A binder for this site on glutamine N5-methyltransferase from Bifidobacterium must cover a mixed surface: a strand with exposed backbone, nonpolar patches, a short helix and a glycine-rich loop, with charged groups scattered among them. The problem is to bury the greasy parts without stranding polar ones. Structures and effects on binding are all computed here, and none is measured.

Target sequence: MAEIMTIKLGGRTNFVEEIPYGGGAKRSQYGWEEGMTEDQCWEAAQGWWRLEPGRAIRAKLALVLNNDSEVVAIGRIEGVVKGEDRLWLLGKQDATGYEQWLHKHVNRNRSQNPIAYFDEKRFVKPEDVTAETADIIIDDAKN

Starting minibinder: MEEILIVIKRSGLLIELLDRDAIIEKVEIRKDEFGGVPYYKIDFEVRYPDTDETEELQIYKRMDD

The predicted pose of the binder on its target:
């Protein structure tokens, strides 16, 4: 069953301390704020997460959402790097073939979990998205 | 095996994530599964030459890539 990962970014936060990925990796900011590029949104969404690696790599696409559940970037998941208890998504920002989903909304209900997976079949196909009729690209009530 | 190592090295992801030069050692590739769906699990050790510290990391990758 093909799934799409959605990643909801919270408000922008600057790290005061580095969170090392094995002794040096630094991350000065995470979260979303107005004006971020798609590449910046993807970088902010790559980690650090606690999730099941075997499930995560079954999703080929990740939709990065801002706090309003708007799609602000689309990433391609190529793998996952895991250290002791947290992981980082491997991949790249690449919206090719899915540009119509950018700036549309994903209705994830009231879950506070930043990571949620949805069956690919629940999404409105990119070619079926119009400016007038498909502000929301997923339907909670159907596949 | 070499294709997986090439993807790791060419991505630059470990260096970017670690903000340091790093040497990848003790690579072991195994098949594993989640919910009956197979994937590659790559266990390796990273050594940091500046401090001589080591860390064990894992990469998970779909088999159909």
């Amino acid at each position: 069953m093909a799934e799409i990962m959605t990643i909801k970014l919270g408000g922008r936060t600057n790290f005061v301390e580095e969170i090392p990925y094995g002794g040096g990796a630094k991350r000065s900011q995470y979260g979303w704020e107005e004006g971020m590029t798609e590449d910046q949104c993807w970088e902010a969404a790559q980690g650090w997460w606690r999730l099941e690696p075997g499930r995560a790599i079954r999703a080929k696409l990740a939709l990065v959402l801002n706090n309003d559940s708007e799609v602000v970037a689309i990433g391609r998941i190529e793998g996952v790097v895991k250290g002791e208890d947290r992981l980082w998504l491997l991949g790249k920002q690449d919206a090719t073939g899915y540009e119509q989903w950018l700036h549309k909304h994903v209705n994830r209900n009231r879950s506070q979990n930043p990571i949620a997976y949805f069956d690919e079949k629940r999404f409105v196909k990119p070619e079926d998205v119009t400016a007038e009729t498909a502000d929301i690209i997923i339907d909670d009530a159907k596949n | 095996m070499e294709e997986i190592l090439i993807v790791i090295k060419r991505s630059g992801l470990l260096i970017e994530l670690l903000d340091r030069d790093a040497i990848i050692e003790k690579v072991e590739i195994r098949k594993d599964e989640f919910g009956g769906v197979p994937y590659y699990k790559i266990d390796f050790e990273v050594r940091y030459p500046d401090t001589d510290e080591t860390e064990e990391l894992q990469i998970y990758k779909r088999m159909d890539d």

The binder's third strand pairs with the backbone of target V80 and K82, while its helix lies against target W88 and L90. Residues belong to the binder unless marked as the target's. The parent sequence is the best design so far.

## Variant 1

The edits are L18→I, Q58→S, I59→F and D64→P. L18 touches target G22, Q58 pairs with target K82, I59 contacts target V81, and D64 forms a salt bridge with target K60. Predicted binding is essentially unchanged, so the parent stays. S58 keeps the backbone pairing and F59 also reaches target G79 and L90, perhaps offsetting the lost salt bridge and looser contact at 18.

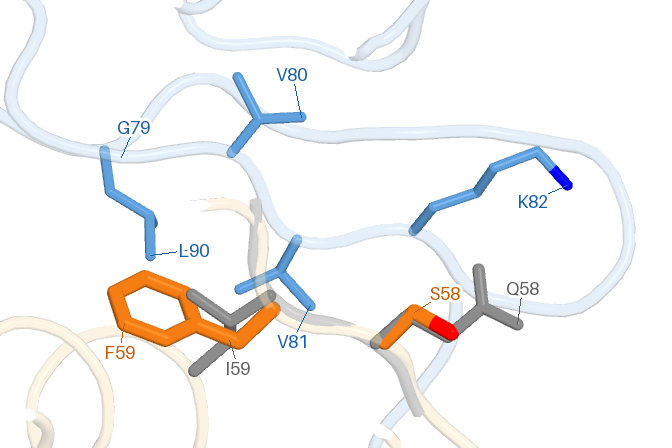
I59→F and Q58→S near target V81, K82 and L90, with old side chains gray, new ones orange and target residues blue. Here and below, any dashes link polar atoms that lie close in one sampled model; the text follows the consensus of the predictions, so the two can differ.

## Variant 2

E2→P alters a residue off the interface, and Q58→E one that pairs with target K82. The combination is predicted to be harmless but is not adopted. E58 keeps the pairing, which uses only backbone atoms, and adds side-chain packing against that lysine.

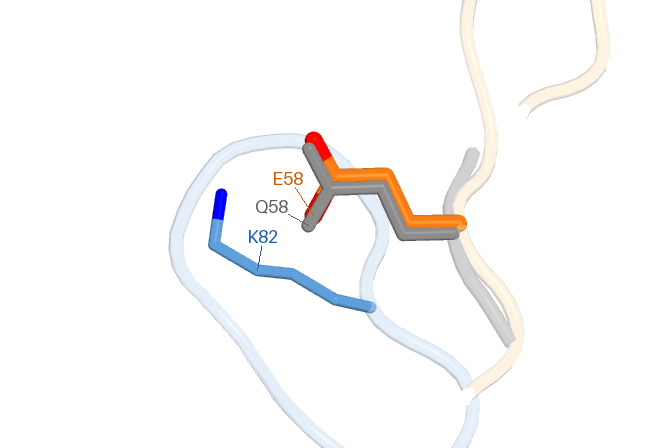
Q58→E beside target K82.

## Variant 3

Q58→E returns with K61→Y, replacing a lysine that grazes target I57 and E78. Predicted binding is reduced, with no reliable pose to inspect. Since variant 2 tolerates E58, suspicion falls on the tyrosine.

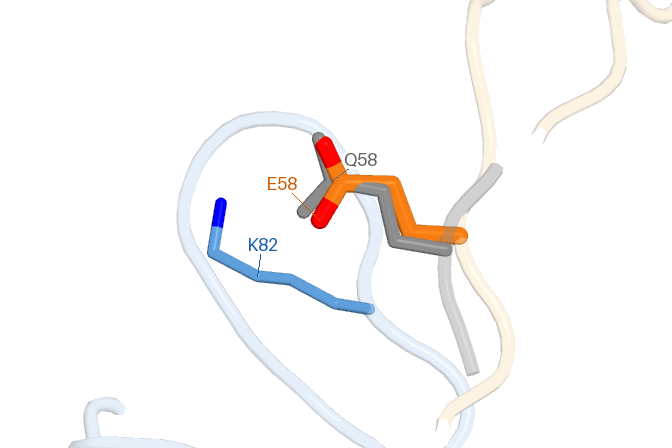
Q58→E and target K82.

## Variant 4

L17→V, L18→F and Y60→L change three contacts: L17 with target Y21, A25 and W88, L18 with target G22, and Y60 with target P53, I57, V80 and K82. This is expected to be a weaker binder, and its placement is uncertain. Smaller side chains at 17 and 60 may cover less surface, but no edit is isolated.

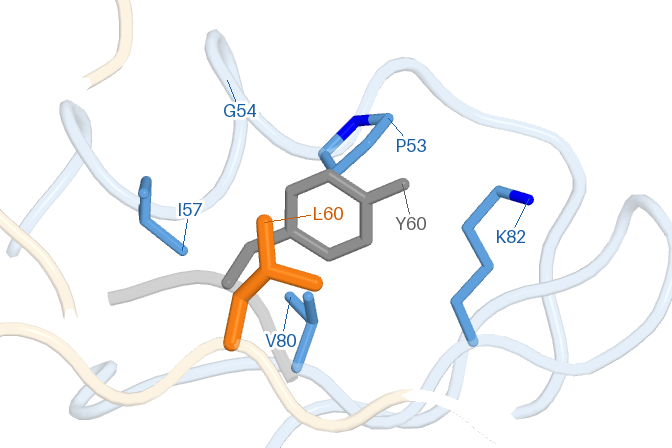
Y60→L among target P53, I57, V80 and K82.

## Variant 5

I6→V trims a residue with no steady target contact, and D64→Y removes the salt bridge to target K60. Predicted binding is improved, making this the parent sequence. Neither new side chain holds a target contact, but D65 gains a backbone hydrogen bond to target K60, which may substitute for the bridge.

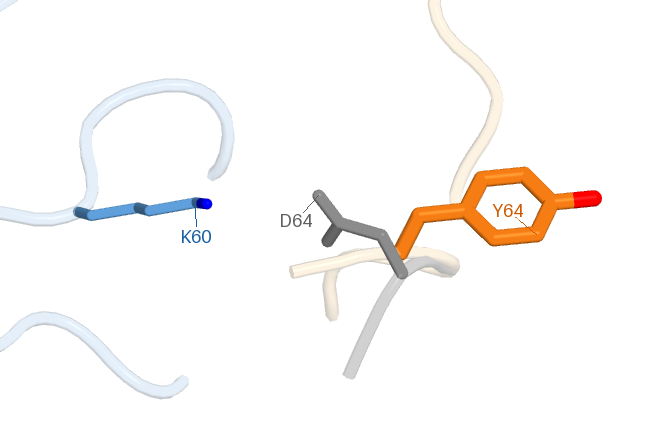
D64→Y near target K60.

## Variant 6

M1→S, I4→L, L5→E and A22→I all fall outside the interface. The variant is predicted to bind more tightly and becomes the parent. The new residues also stay clear of the target, so contacts do not explain the gain.

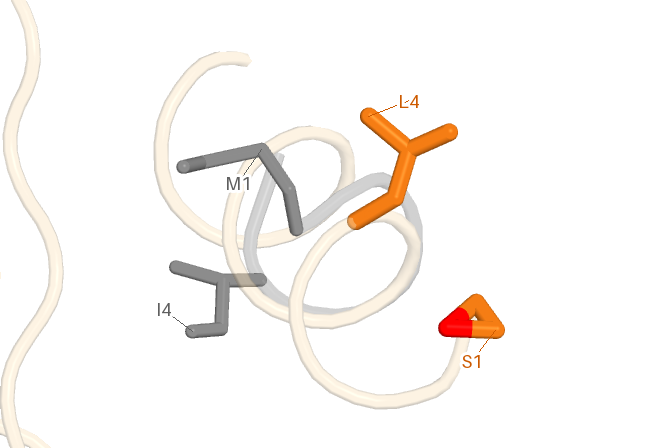
M1→S and I4→L, with the old binder overlaid on the new pose and no target residue close enough to draw.

## Variant 7

The edits are L17→F, E53→R, Q58→E and D65→Q. L17 now rests on target V81, E53 is free, Q58 pairs with target K82, and D65 bonds to target K60. Predicted binding is sharply reduced. F17 sits on target W88 and L90 instead, the bond from 65 disappears, and R62 approaches the like charge of target K60. Any of these could contribute.

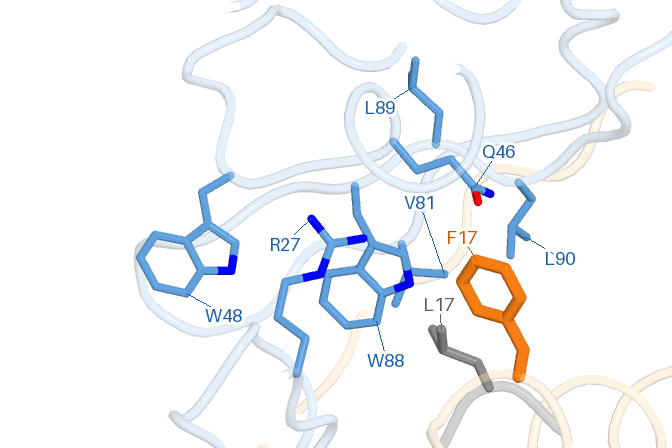
L17→F near target V81, W88 and L90.

## Variant 8

D19→M, E55→K, Y60→F and K61→Y are combined. D19 brushes target G24, E55 touches target Y21, Y60 lies on target P53, I57 and K82, and K61 sits at the margin. A much weaker binder is expected. F60 preserves the tyrosine's contacts, M19 meets target G22 and Y61 reaches target L90, but K55 loses contact and L17 leaves target V81. The new ring at 61 may disturb neighbouring helix packing.

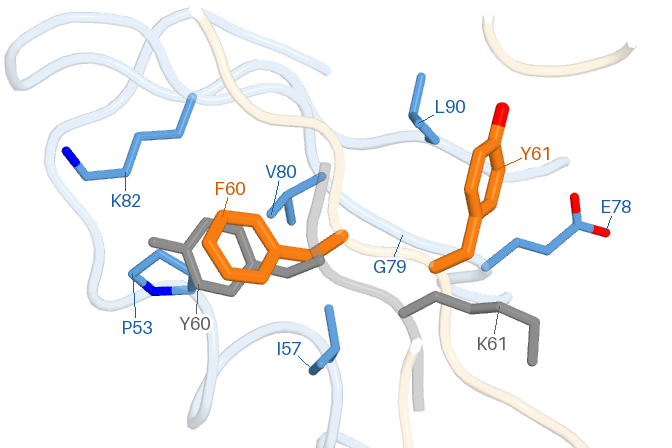
Y60→F and K61→Y near target P53, I57, V80 and L90.

## Variant 9

R10→Y replaces a hydrogen-bond partner of the target E78 backbone, R20→H a contact with target G22 and G23, and Y39→I one with target G54 and I57. Together they are predicted to be helpful, and all enter the parent. Y10 keeps the hydrogen bond and also covers target L90. That dual role plausibly outweighs the contacts shed by H20, I39 and F34, though it is not tested alone.

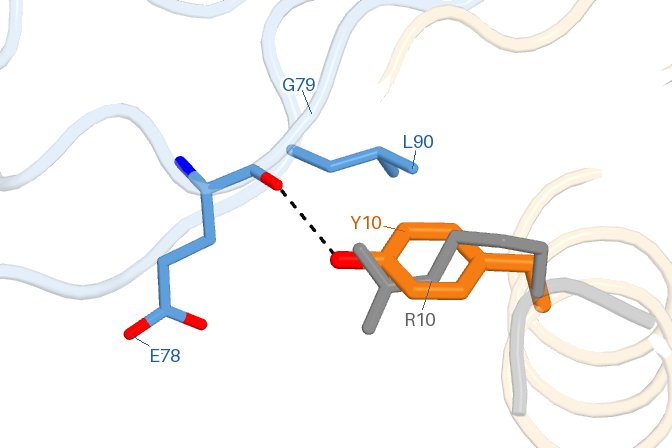
R10→Y beside target E78, G79 and L90.

## Variant 10

E55→D shortens a residue now out of contact. R62→V removes an arginine that hydrogen-bonds to the backbone of target I57 and I77 and lies against target I57 and K60. The pair is predicted to be very harmful. V62 packs against target I57 and pairs with target E78, but valine has no side-chain donors to replace arginine's, the likely cause.

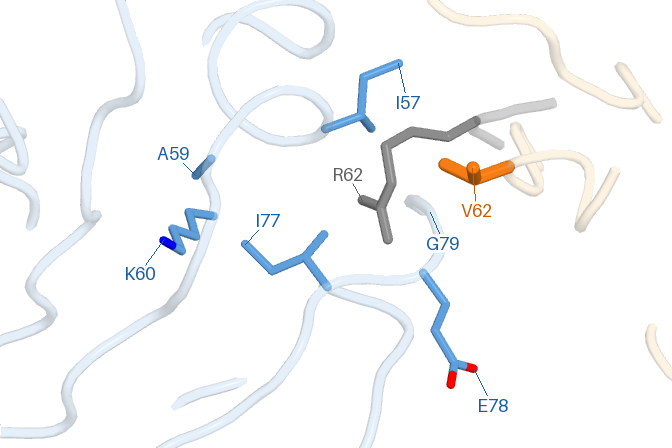
R62→V among target I57, K60, I77 and E78.

## Variant 11

F34→Q and I39→M alter residues that touch target G54 and skim target I57, respectively. Predicted binding is about the same, and the parent stands. Q34 keeps its contact and M39 settles against target I57, suggesting a permissive edge.

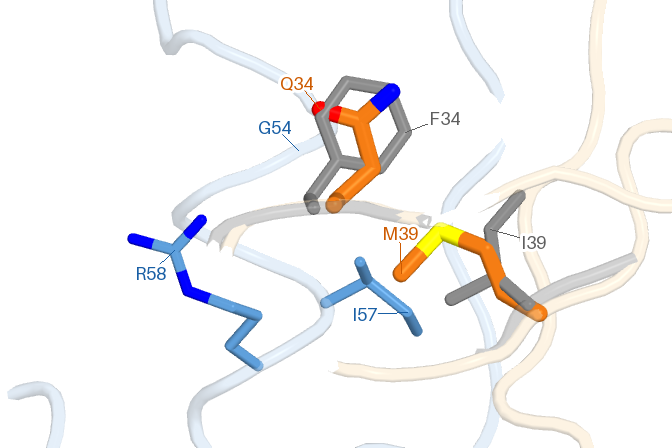
F34→Q and I39→M near target G54, I57 and R58.

## Variant 12

F34→L, Q58→D, I59→L and D65→W change residues contacting target G54, K82, V81 with L90, and K60, respectively. The set is predicted to be neutral and is not kept. D58 and L59 preserve their contacts, while W65 and Y10 lose their hydrogen bonds. L34 takes up target P53 and I57 as Y60 releases them, possibly an even trade.

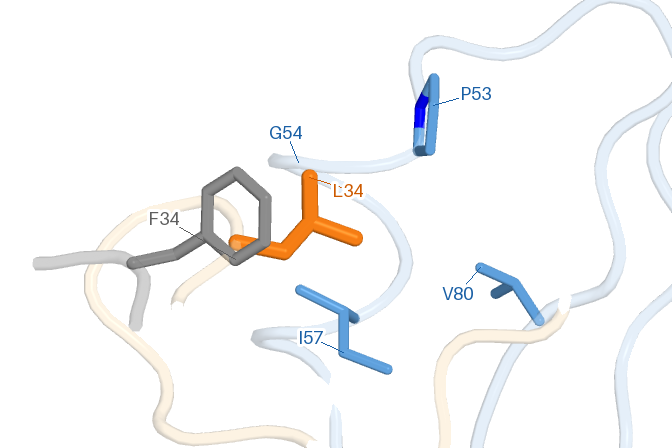
F34→L near target P53, G54 and I57, with the old binder overlaid on the new pose.

## Variant 13

L14→E replaces a contact with target V81, and H20→P changes a loop residue that makes none. This variant is predicted to bind far more weakly. E14 lies against target L90, and L17 loses target V81 and W88. A carboxylate probably suits this nonpolar patch poorly, although proline may also distort the loop.

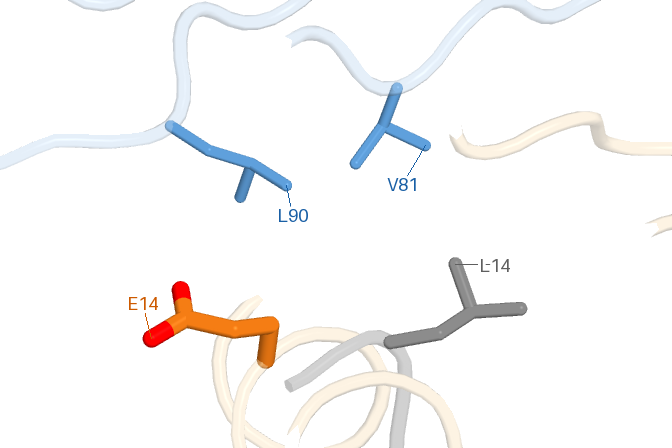
L14→E near target V81 and L90.

## Variant 14

The edits are L18→Q, I59→M, K61→Y and R62→S. L18 touches target G23, I59 covers target V81 and L90, K61 is peripheral, and R62 bonds to target I57 and I77. Predicted binding is greatly reduced, and no dependable pose emerges. Losing R62 and adding Y61 both echo earlier setbacks.

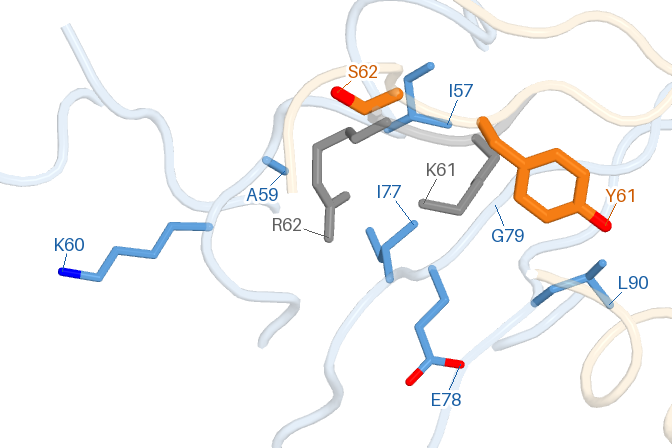
R62→S and K61→Y near target I57, I77, E78 and L90.

## Variant 15

Y10→D, Q58→L and R62→A replace residues hydrogen-bonded to the backbone of target E78, K82, and I57 with I77, respectively. The result is expected to be a far weaker binder, with no trustworthy pose. Alanine cannot supply arginine's bonds, and aspartate may be repelled by target E78.

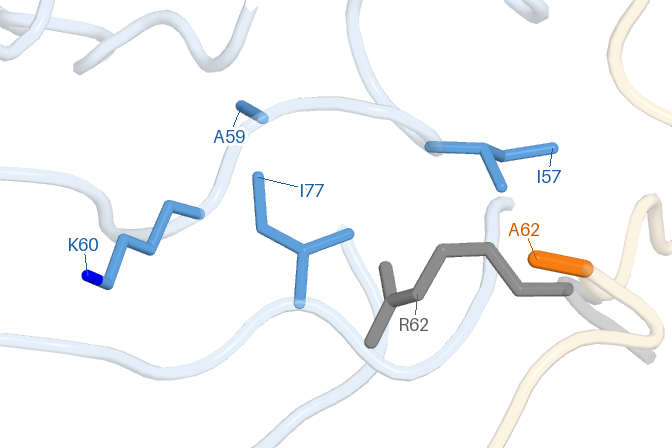
R62→A among target I57, K60 and I77.

## Variant 16

L14→F and L17→D alter the leucines on target V81, the latter also touching target W88, while D65→E lengthens the partner of target K60. Predicted binding is strongly reduced. The pose shifts: E65 keeps its bond, but F14 moves to target G23 and D17 loses contact. Charge at 17 probably undermines the helix's nonpolar face.

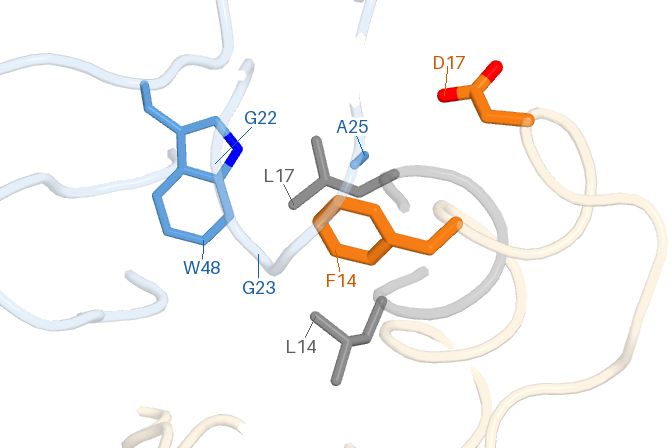
L17→D and L14→F near target G22, G23 and A25, with the old binder overlaid on the new pose.

## What the target wants

The best design is variant 9, which also carries the edits of variants 5 and 6. It has a confidently modelled interface and is predicted to bind much more tightly than the start.

Final sequence: SEELEVVIKYSGLLIELLDHDIIIEKVEIRKDEFGGVPIYKIDFEVRYPDTDETEELQIYKRMYD

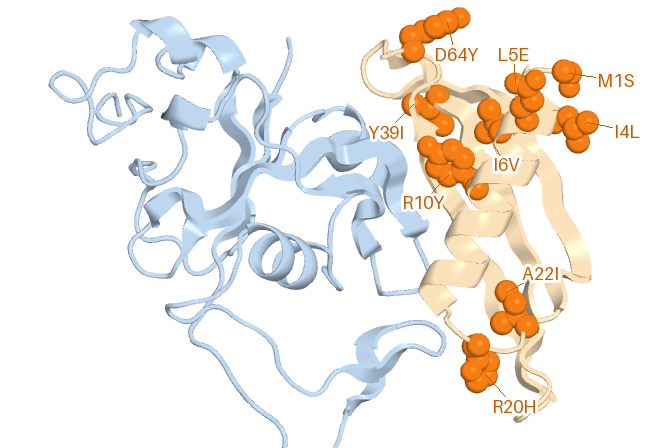
The final complex, with the target pale blue, the binder pale orange and side chains that differ from the start as orange spheres.

The predictions favor a strand paired with target V80 and K82 through the backbone of positions 60 and 58, with Y60 covering target P53 and I57. They also favor arginine at 62, bonding to the backbone of target I57 and I77. The nonpolar patch of target V81, W88 and L90 suits leucines at 14 and 17, a hydrophobic residue at 59, and tyrosine at 10, which also bonds to target E78. Positions 34, 39 and 58 accept several side chains, and the salt bridge from 64 appears dispensable.

Although the evidence comes from combined edits, the predictions argue against shortening R62, placing tyrosine at 61, or replacing L14 or L17, whether with acids or with bulky rings.